The target is the catalytic subunit of a bacterial molybdopterin synthase: MGQIVKEADIEVDVATEKFSVADIYAQFVAGESDAIGTMVMHHGRIKYPGKVLADFRLVNLDALVDDVCEGLRTIAIDASWKFLLQRIYILHRLGEVERGGDVLLVICSAVTRGDAFKACAWIVDEIKKEQLIALRELS

The starting design is a 66-residue minibinder: VSEISSEEERVLREVFEELQARGYLPEERYEDFLEYYRKFVRKGGTFEEFIEDKRDVLDDYDKENF

Predicted structure:
Amino acid sequence: MGQIVKEADIEVDVATEKFSVADIYAQFVAGESDAIGTMVMHHGRIKYPGKVLADFRLVNLDALVDDVCEGLRTIAIDASWKFLLQRIYILHRLGEVERGGDVLLVICSAVTRGDAFKACAWIVDEIKKEQLIALRELS
Amino acid sequence: VSEISSEEERVLREVFEELQARGYLPEERYEDFLEYYRKFVRKGGTFEEFIEDKRDVLDDYDKENF
Repeated sequence: MGQIVKEADIEVDVATEKFSVADIYAQFVAGESDAIGTMVMHHGRIKYPGKVLADFRLVNLDALVDDVCEGLRTIAIDASWKFLLQRIYILHRLGEVERGGDVLLVICSAVTRGDAFKACAWIVDEIKKEQLIALRELS
Repeated sequence: VSEISSEEERVLREVFEELQARGYLPEERYEDFLEYYRKFVRKGGTFEEFIEDKRDVLDDYDKENF
């Protein structure tokens, strides 16, 4: 078989409406095999005070590219091979989000906790380079 | 496409075998692993970077037995 390397189980999504963190996590766990020792979730929220507008009212999350999911998937594929992950889920919010509102879920499952923690952090760092999505504070 | 030196190929094969011994990449052949390495280099990665990443995985696996 001349196949280029088999990808991990990767799912990426964008949401234009509020989502249930608890429901998404429960679904991810229910789909996991017993060969997995660790799952790590980064749960990103809009924090206060603002960086540009200290007393902002809400933020807008703008897509900077035509296909945000393709960009997120590329990051996930790279992470899966860098850290040899089993599964990756990424969900990013677009549009307006209030202070304390949910913005980002990155869930990684791996054989070891080291792989999972490192990969989750690495993915978040890649997303925060703001090549796909930019955050703008609004008054 | 850069050539893989004999020494680099030896190390890549050794690391692949060590990964499989620990249960990673159970259905992949060495040729699949090598094709991914070539893709990684094509995107600007280095041999040292690739090997360091995989050895970090092996090290984390070995630590978890404590």

The site has a hydrophobic middle, where the target's W81 and F83 end a helix beside the loop residues L84 and V111. Around it lie the charged D78, K82, R113, D115 and K118, and the target's N-terminal loop. All structures and binding changes here are computed, with none measured in the lab. Each mutant is compared with the parent sequence, meaning the best design so far.

L19, in the binder's first helix, rests against the target's L84. Is predicted binding gained or reduced with L19W?

Prediction: Reduced. The mutant has no reliable modelled placement. Tryptophan may be too bulky for the space leucine fills.

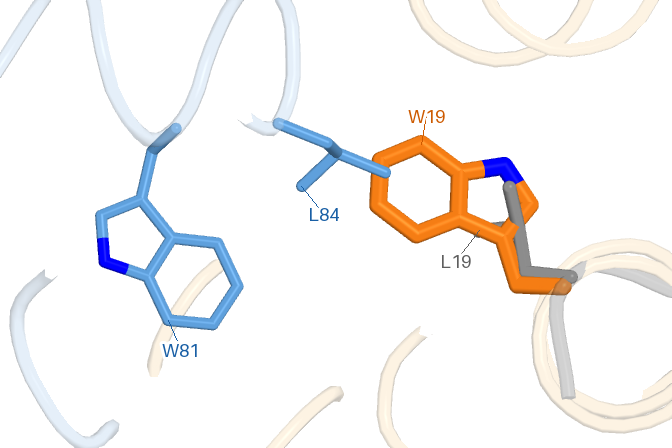
L19W is overlaid on the parent's pose, with the old side chain gray, the new one orange and target residues W81 and L84 blue. In every panel, a dashed line is a polar contact in that particular model; the text follows the consensus of the predictions, so the two can differ.

In the binder's third helix, K54 hydrogen-bonds to the backbone of target W81 and touches L84. How does K54Q compare with the parent sequence in computed affinity?

Prediction: It falls short, and its position is uncertain. The shorter glutamine may be unable to reach both partners.

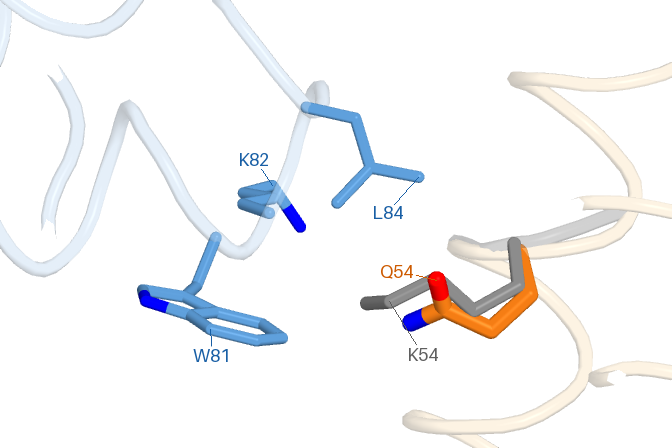
K54Q is overlaid on the parent's pose near target W81, K82 and L84.

Binder L19 touches target L84, binder D56 has no steady partner, and binder E64 meets target T112 and forms a salt bridge with R113. Is the L19S, D56E, E64N mutant expected to bind worse than the parent sequence?

Prediction: Yes, it is worse. No dependable complex emerges. Lost hydrophobic packing or the lost charge pair could be responsible, but the effects cannot be separated.

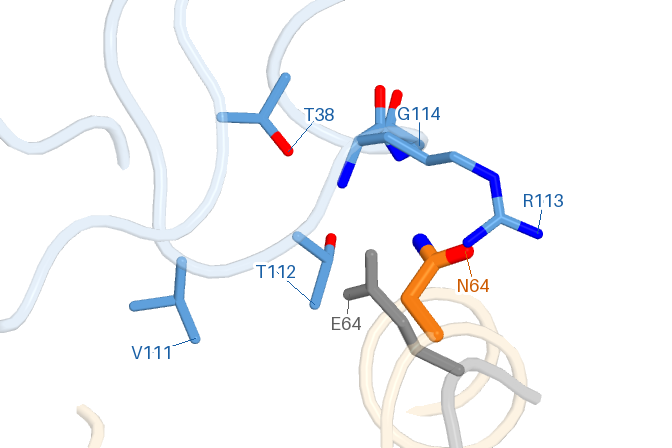
E64N is overlaid on the parent's pose near target V111, T112 and R113.

The binder's loop residue Y24 lies against target L84 and V111 and hydrogen-bonds to D115. Binder K39 has no lasting contact, while binder D60 pairs with target K118 but sits near the similarly charged D115. With Y24K, K39S and D60N, would you expect a stronger or weaker binder?

Prediction: Neither; it is comparable, and the parent sequence stays. K24 keeps target L84, loses V111 and forms a salt bridge with D115. N60 touches target G114 and hydrogen-bonds to D115, while binder E64 adds contacts with R113 and the G114 backbone. Gains and losses may cancel.

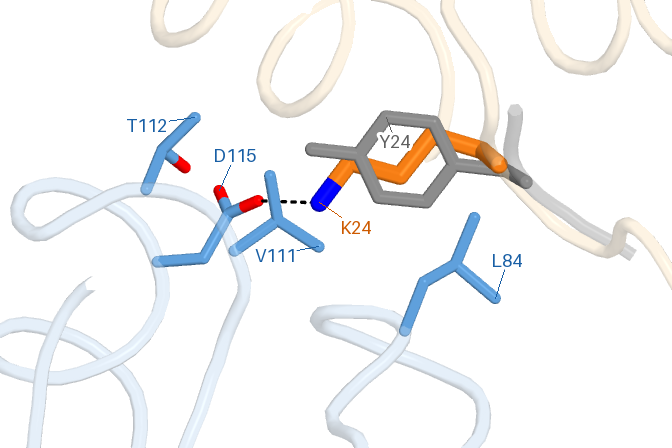
Y24K is shown with target L84, V111, T112 and D115.

Now take binder D60 alone, on the third helix between the target's attractive K118 and repulsive D115. In which direction does D60N push modelled binding?

Prediction: Upward, and D60N is carried forward. N60 lies against target T112 and G114 and hydrogen-bonds to D115. Replacing repulsion with a hydrogen bond seems worth the lost salt bridge. This also suggests that Y24K, K39S or both offset the benefit in the previous mutant.

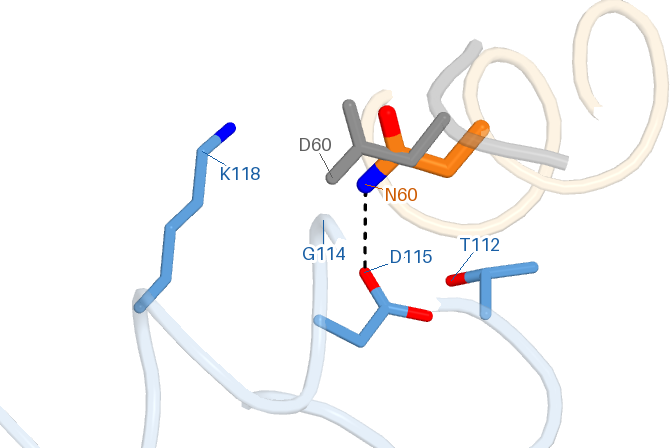
D60N is shown with target T112, G114, D115 and K118.

K43, in the binder's second helix, forms a salt bridge with target D78. Is computed binding gained or reduced with K43I?

Prediction: Greatly reduced, with no trustworthy binding arrangement. Isoleucine cannot pair with an acid, so the mutation probably removes a useful anchor.

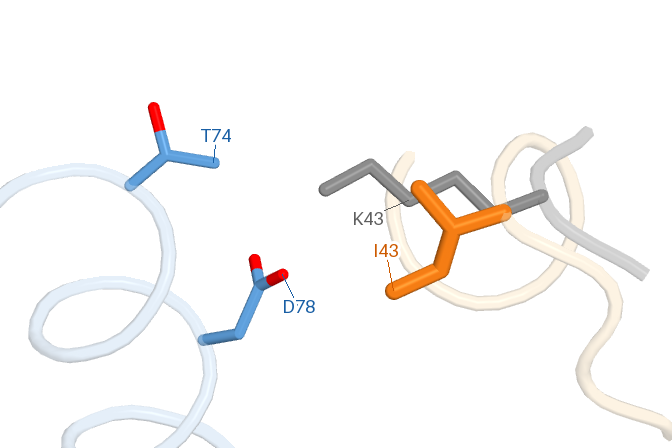
K43I is overlaid on the parent's pose near target T74 and D78.

V57, in the binder's third helix, nestles against target F83 and L84. Could you say how V57A compares with the parent sequence in predicted affinity?

Prediction: It falls far short and cannot be placed reliably. Losing two methyl groups likely leaves a gap in the hydrophobic middle.

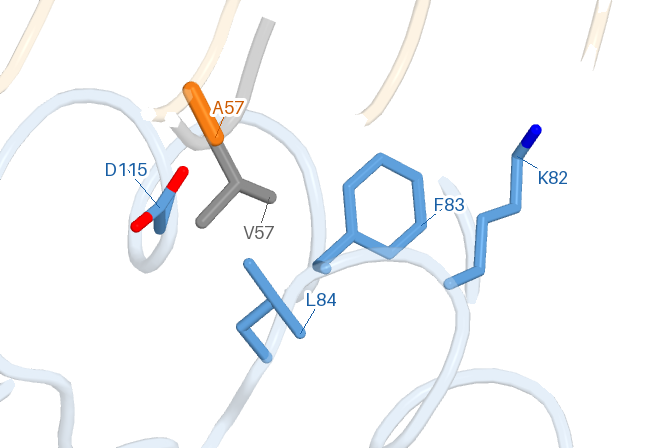
V57A is shown with target K82, F83, L84 and D115.

The binder's P26, in a loop, and R29, in the second helix, make no steady target contact, and E28 between them only grazes target K6. Is the P26K, E28S, R29E mutant expected to bind worse than the parent sequence?

Prediction: No, it is better, and all three mutations are kept. K26 and S28 have no steady partners and E29 just brushes target W81, but the binder's unchanged D32 and F33 now settle against that tryptophan. The benefit may come from reseating the helix, though no single mutation can be credited.

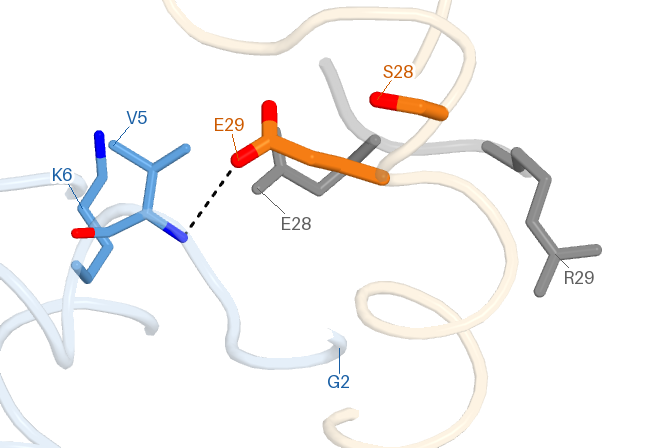
R29E and E28S are shown with target G2, V5 and K6.

Binder R22 has no regular partner, binder Y24 touches target L84 and V111, and binder K54 bonds to the backbone of target W81. Would R22Y, Y24Q and K54M together make a stronger or weaker predicted binder?

Prediction: Much weaker, with no convincing pose. Methionine's side chain cannot supply lysine's hydrogen bond, which is one plausible cause among the three changes.

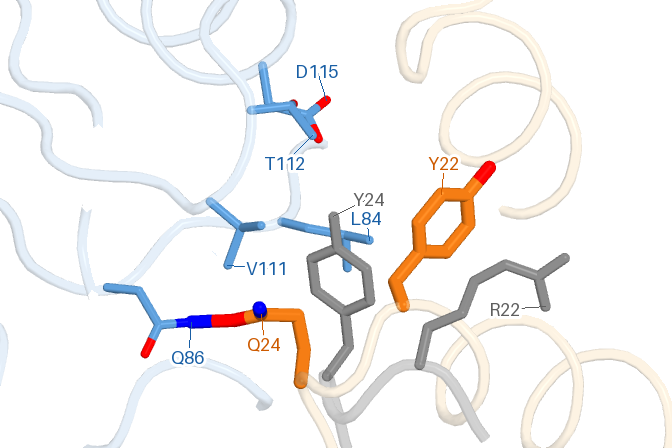
Y24Q and R22Y are shown with target L84, Q86, V111 and D115.

Binder F33 rests on target W81, binder E64 touches target T112 and pairs with R113, and the binder's terminal F66 skims target V111. In which direction do F33Y, E64Q and F66M push computed binding?

Prediction: Upward, and all three enter the parent sequence. Y33 stays on target W81, and M66 has no steady contact. Q64 keeps target T112 and hydrogen-bonds to R113 and to the backbone of V111 and R113. These bonds may make up for the salt bridge, but the source of the gain is not isolated.

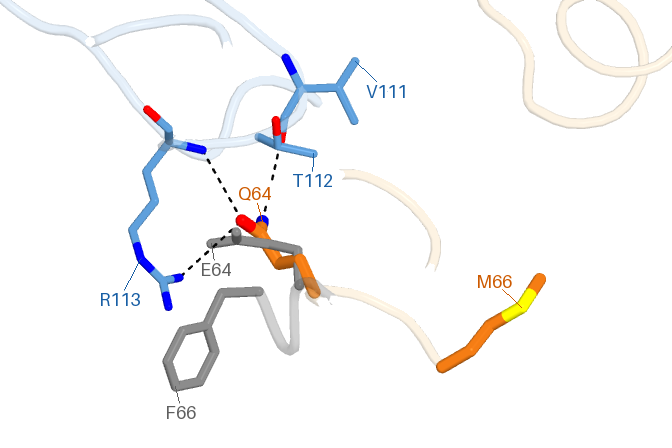
E64Q and F66M are shown with target V111, T112 and R113.

Q64E restores the acid where the binder's amide now bonds to target V111 and R113. Is predicted binding gained or reduced?

Prediction: Neither; it is about unchanged, so Q64 stays. E64 regains the salt bridge with target R113, keeping T112 and the R113 backbone bond. Either side chain seems to serve, which points to F33Y, F66M or both for the preceding gain, though their contacts do not explain it.

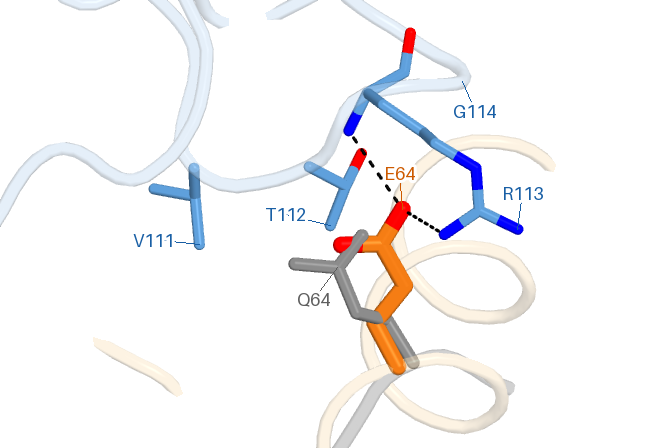
Q64E is shown with target V111, T112, R113 and G114.

The ring of binder Y33 lies against target W81. Is Y33D expected to bind worse than the parent sequence?

Prediction: Yes, far worse, and its placement is unresolved. Phenylalanine and tyrosine both offer tryptophan a broad nonpolar surface, which a small, charged aspartate presumably cannot replace.

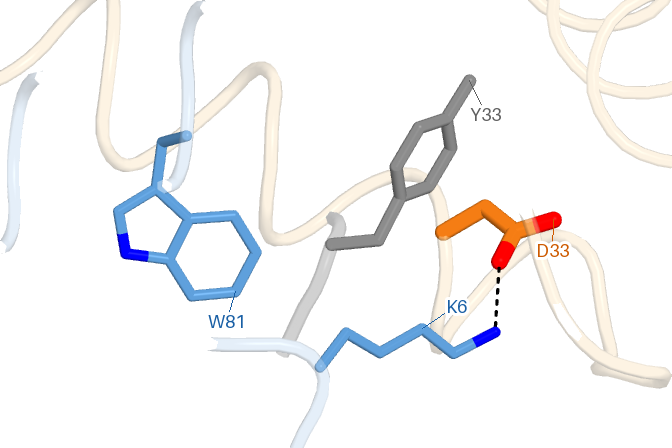
Y33D is shown with target K6 and W81.

Binder Y36 also touches target W81. Binder V57 meets target F83, L84 and D115, and binder N60 touches target T112 and bonds to D115. With Y36W, V57S and N60T, would you expect a stronger or weaker binder?

Prediction: Much weaker, without a dependable structure for the complex. Given V57A, the small, polar serine is a likely cause, although the larger ring or the lost amide may contribute.

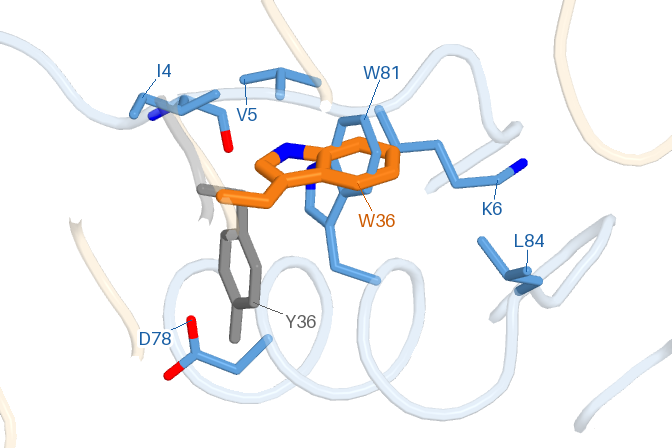
Y36W is overlaid on the parent's pose near target I4, D78 and W81.

Return to the binder's loop, where Y24 lies against target L84 and V111. In which direction does Y24Q alone push modelled binding?

Prediction: Upward, and Y24Q is kept. Q24 touches only target V111. Elsewhere, binder Y36 gains target I4, binder K54 regains target L84, and binder N60 trades target T112 for G114. A slimmer side chain may let the helices seat better. The earlier loss with R22Y and K54M therefore probably involves one or both of those mutations, though the parent sequence has since changed.

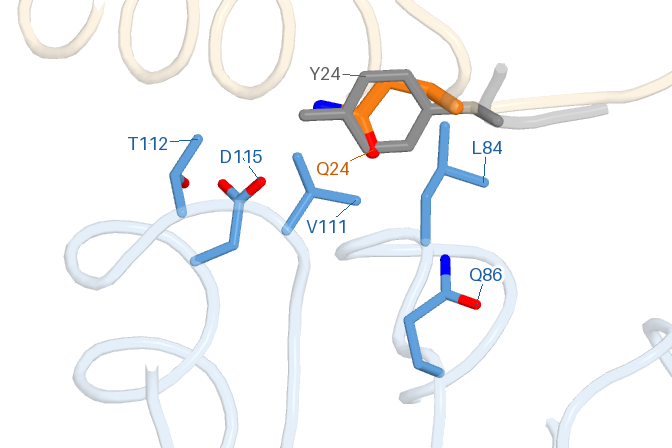
Y24Q is shown with target L84, Q86, V111 and D115.

Q24N retains the amide but shortens the binder side chain touching target V111 by one carbon. How does its predicted affinity compare with that of the parent sequence?

Prediction: It falls far short, with no reliable pose. The longer tyrosine, lysine and glutamine all reach the target from here, so asparagine may be too short or may reshape the loop.

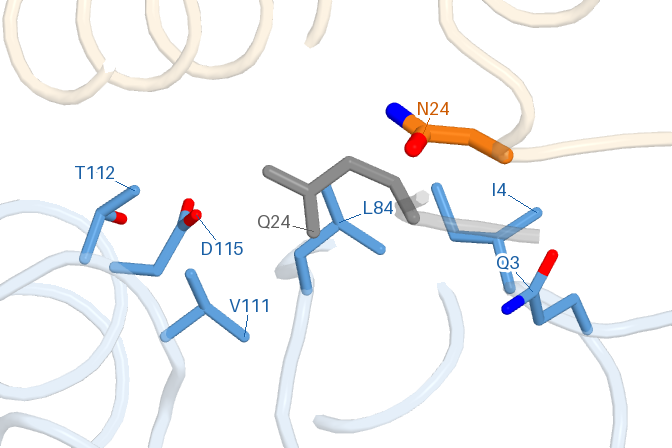
Q24N is shown with target L84, V111, T112 and D115.

Binder E29 now forms a salt bridge with target K6 and lies against E7, bonding to its backbone despite their like charges. Binder D32 touches target I4 and W81, and binder V57 meets target F83, L84 and D115. Is the E29D, D32L, V57D mutant expected to bind worse than the parent sequence?

Prediction: Yes, far worse, and no clear arrangement emerges. V57D would put an acid against hydrophobic residues and the negative D115, a likely penalty, but the other mutations may share the blame.

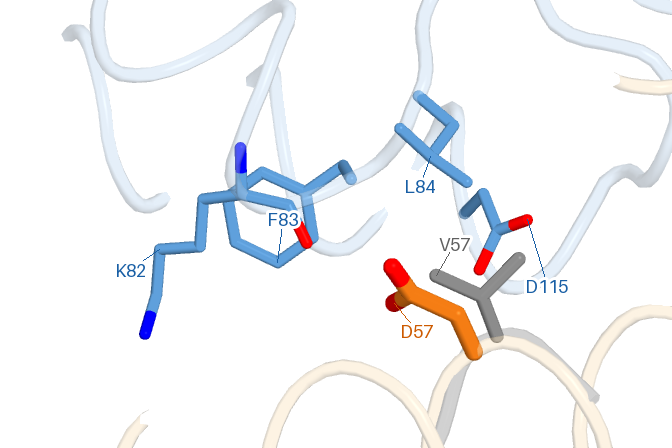
V57D is overlaid on the parent's pose near target F83, L84 and D115.

E35, in the binder's second helix, leans on target I4. Would E35K give a stronger or weaker predicted binder?

Prediction: Much weaker, and the mutant cannot be positioned with confidence. The I4 contact alone does not explain this. Positive charge may be unwelcome near the target's N-terminus.

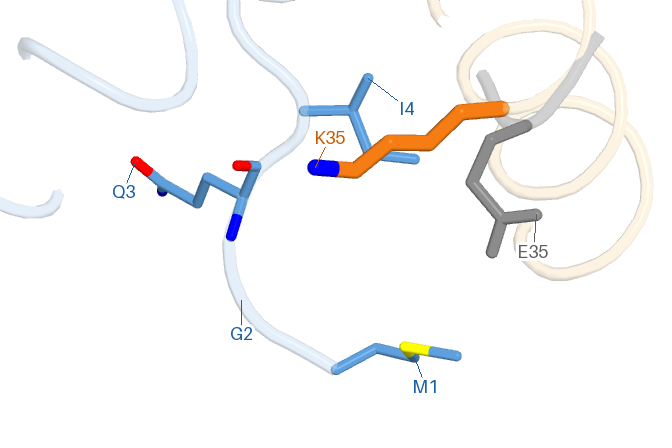
E35K is shown with target M1, G2, Q3 and I4, overlaid on the parent's pose.

The best design carries Y24Q, P26K, E28S, R29E, F33Y, D60N, E64Q and F66M. Its interface is confidently modelled, and its predicted binding is far better than that of the starting design.

Its sequence is: VSEISSEEERVLREVFEELQARGQLKESEYEDYLEYYRKFVRKGGTFEEFIEDKRDVLDNYDKQNM

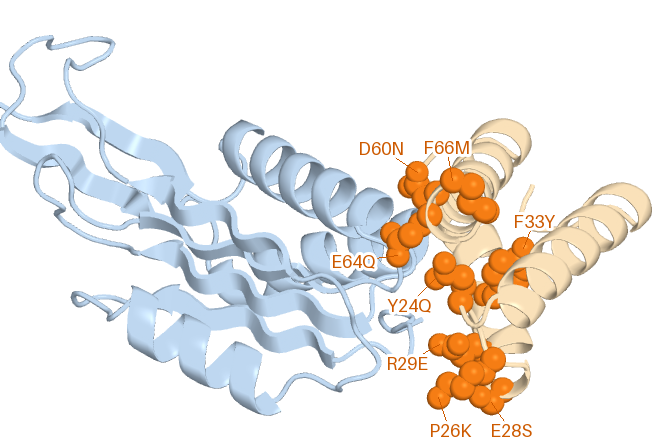
The whole final complex shows the target in pale blue and the binder in pale orange, with side chains that differ from the start as orange spheres.

Against this target, the predictions favor a close fit over the hydrophobic middle. Binder V57 covers target F83 and L84, with binder leucines 19 and 25 also on L84. Aromatic rings at binder positions 33 and 36 join D32 against target W81, while binder K54 bonds to its backbone. Glutamine is the best residue tried at binder position 24, beside target V111.

Around that middle, they favor matched polar groups: asparagine at binder position 60 facing target D115, and glutamine or glutamate at 64 facing target R113. In the best model, binder D53 pairs with target K82, and binder K26, S28, E29 and E35 engage the target's N-terminal loop. Lysine at binder position 43 also appears worth keeping, although its salt bridge is absent from that model.

On the binder, the predictions argue against a small or polar residue at 57, tryptophan at 19, asparagine at 24, aspartate at 33 or 60, lysine at 35, and giving up lysine at 54.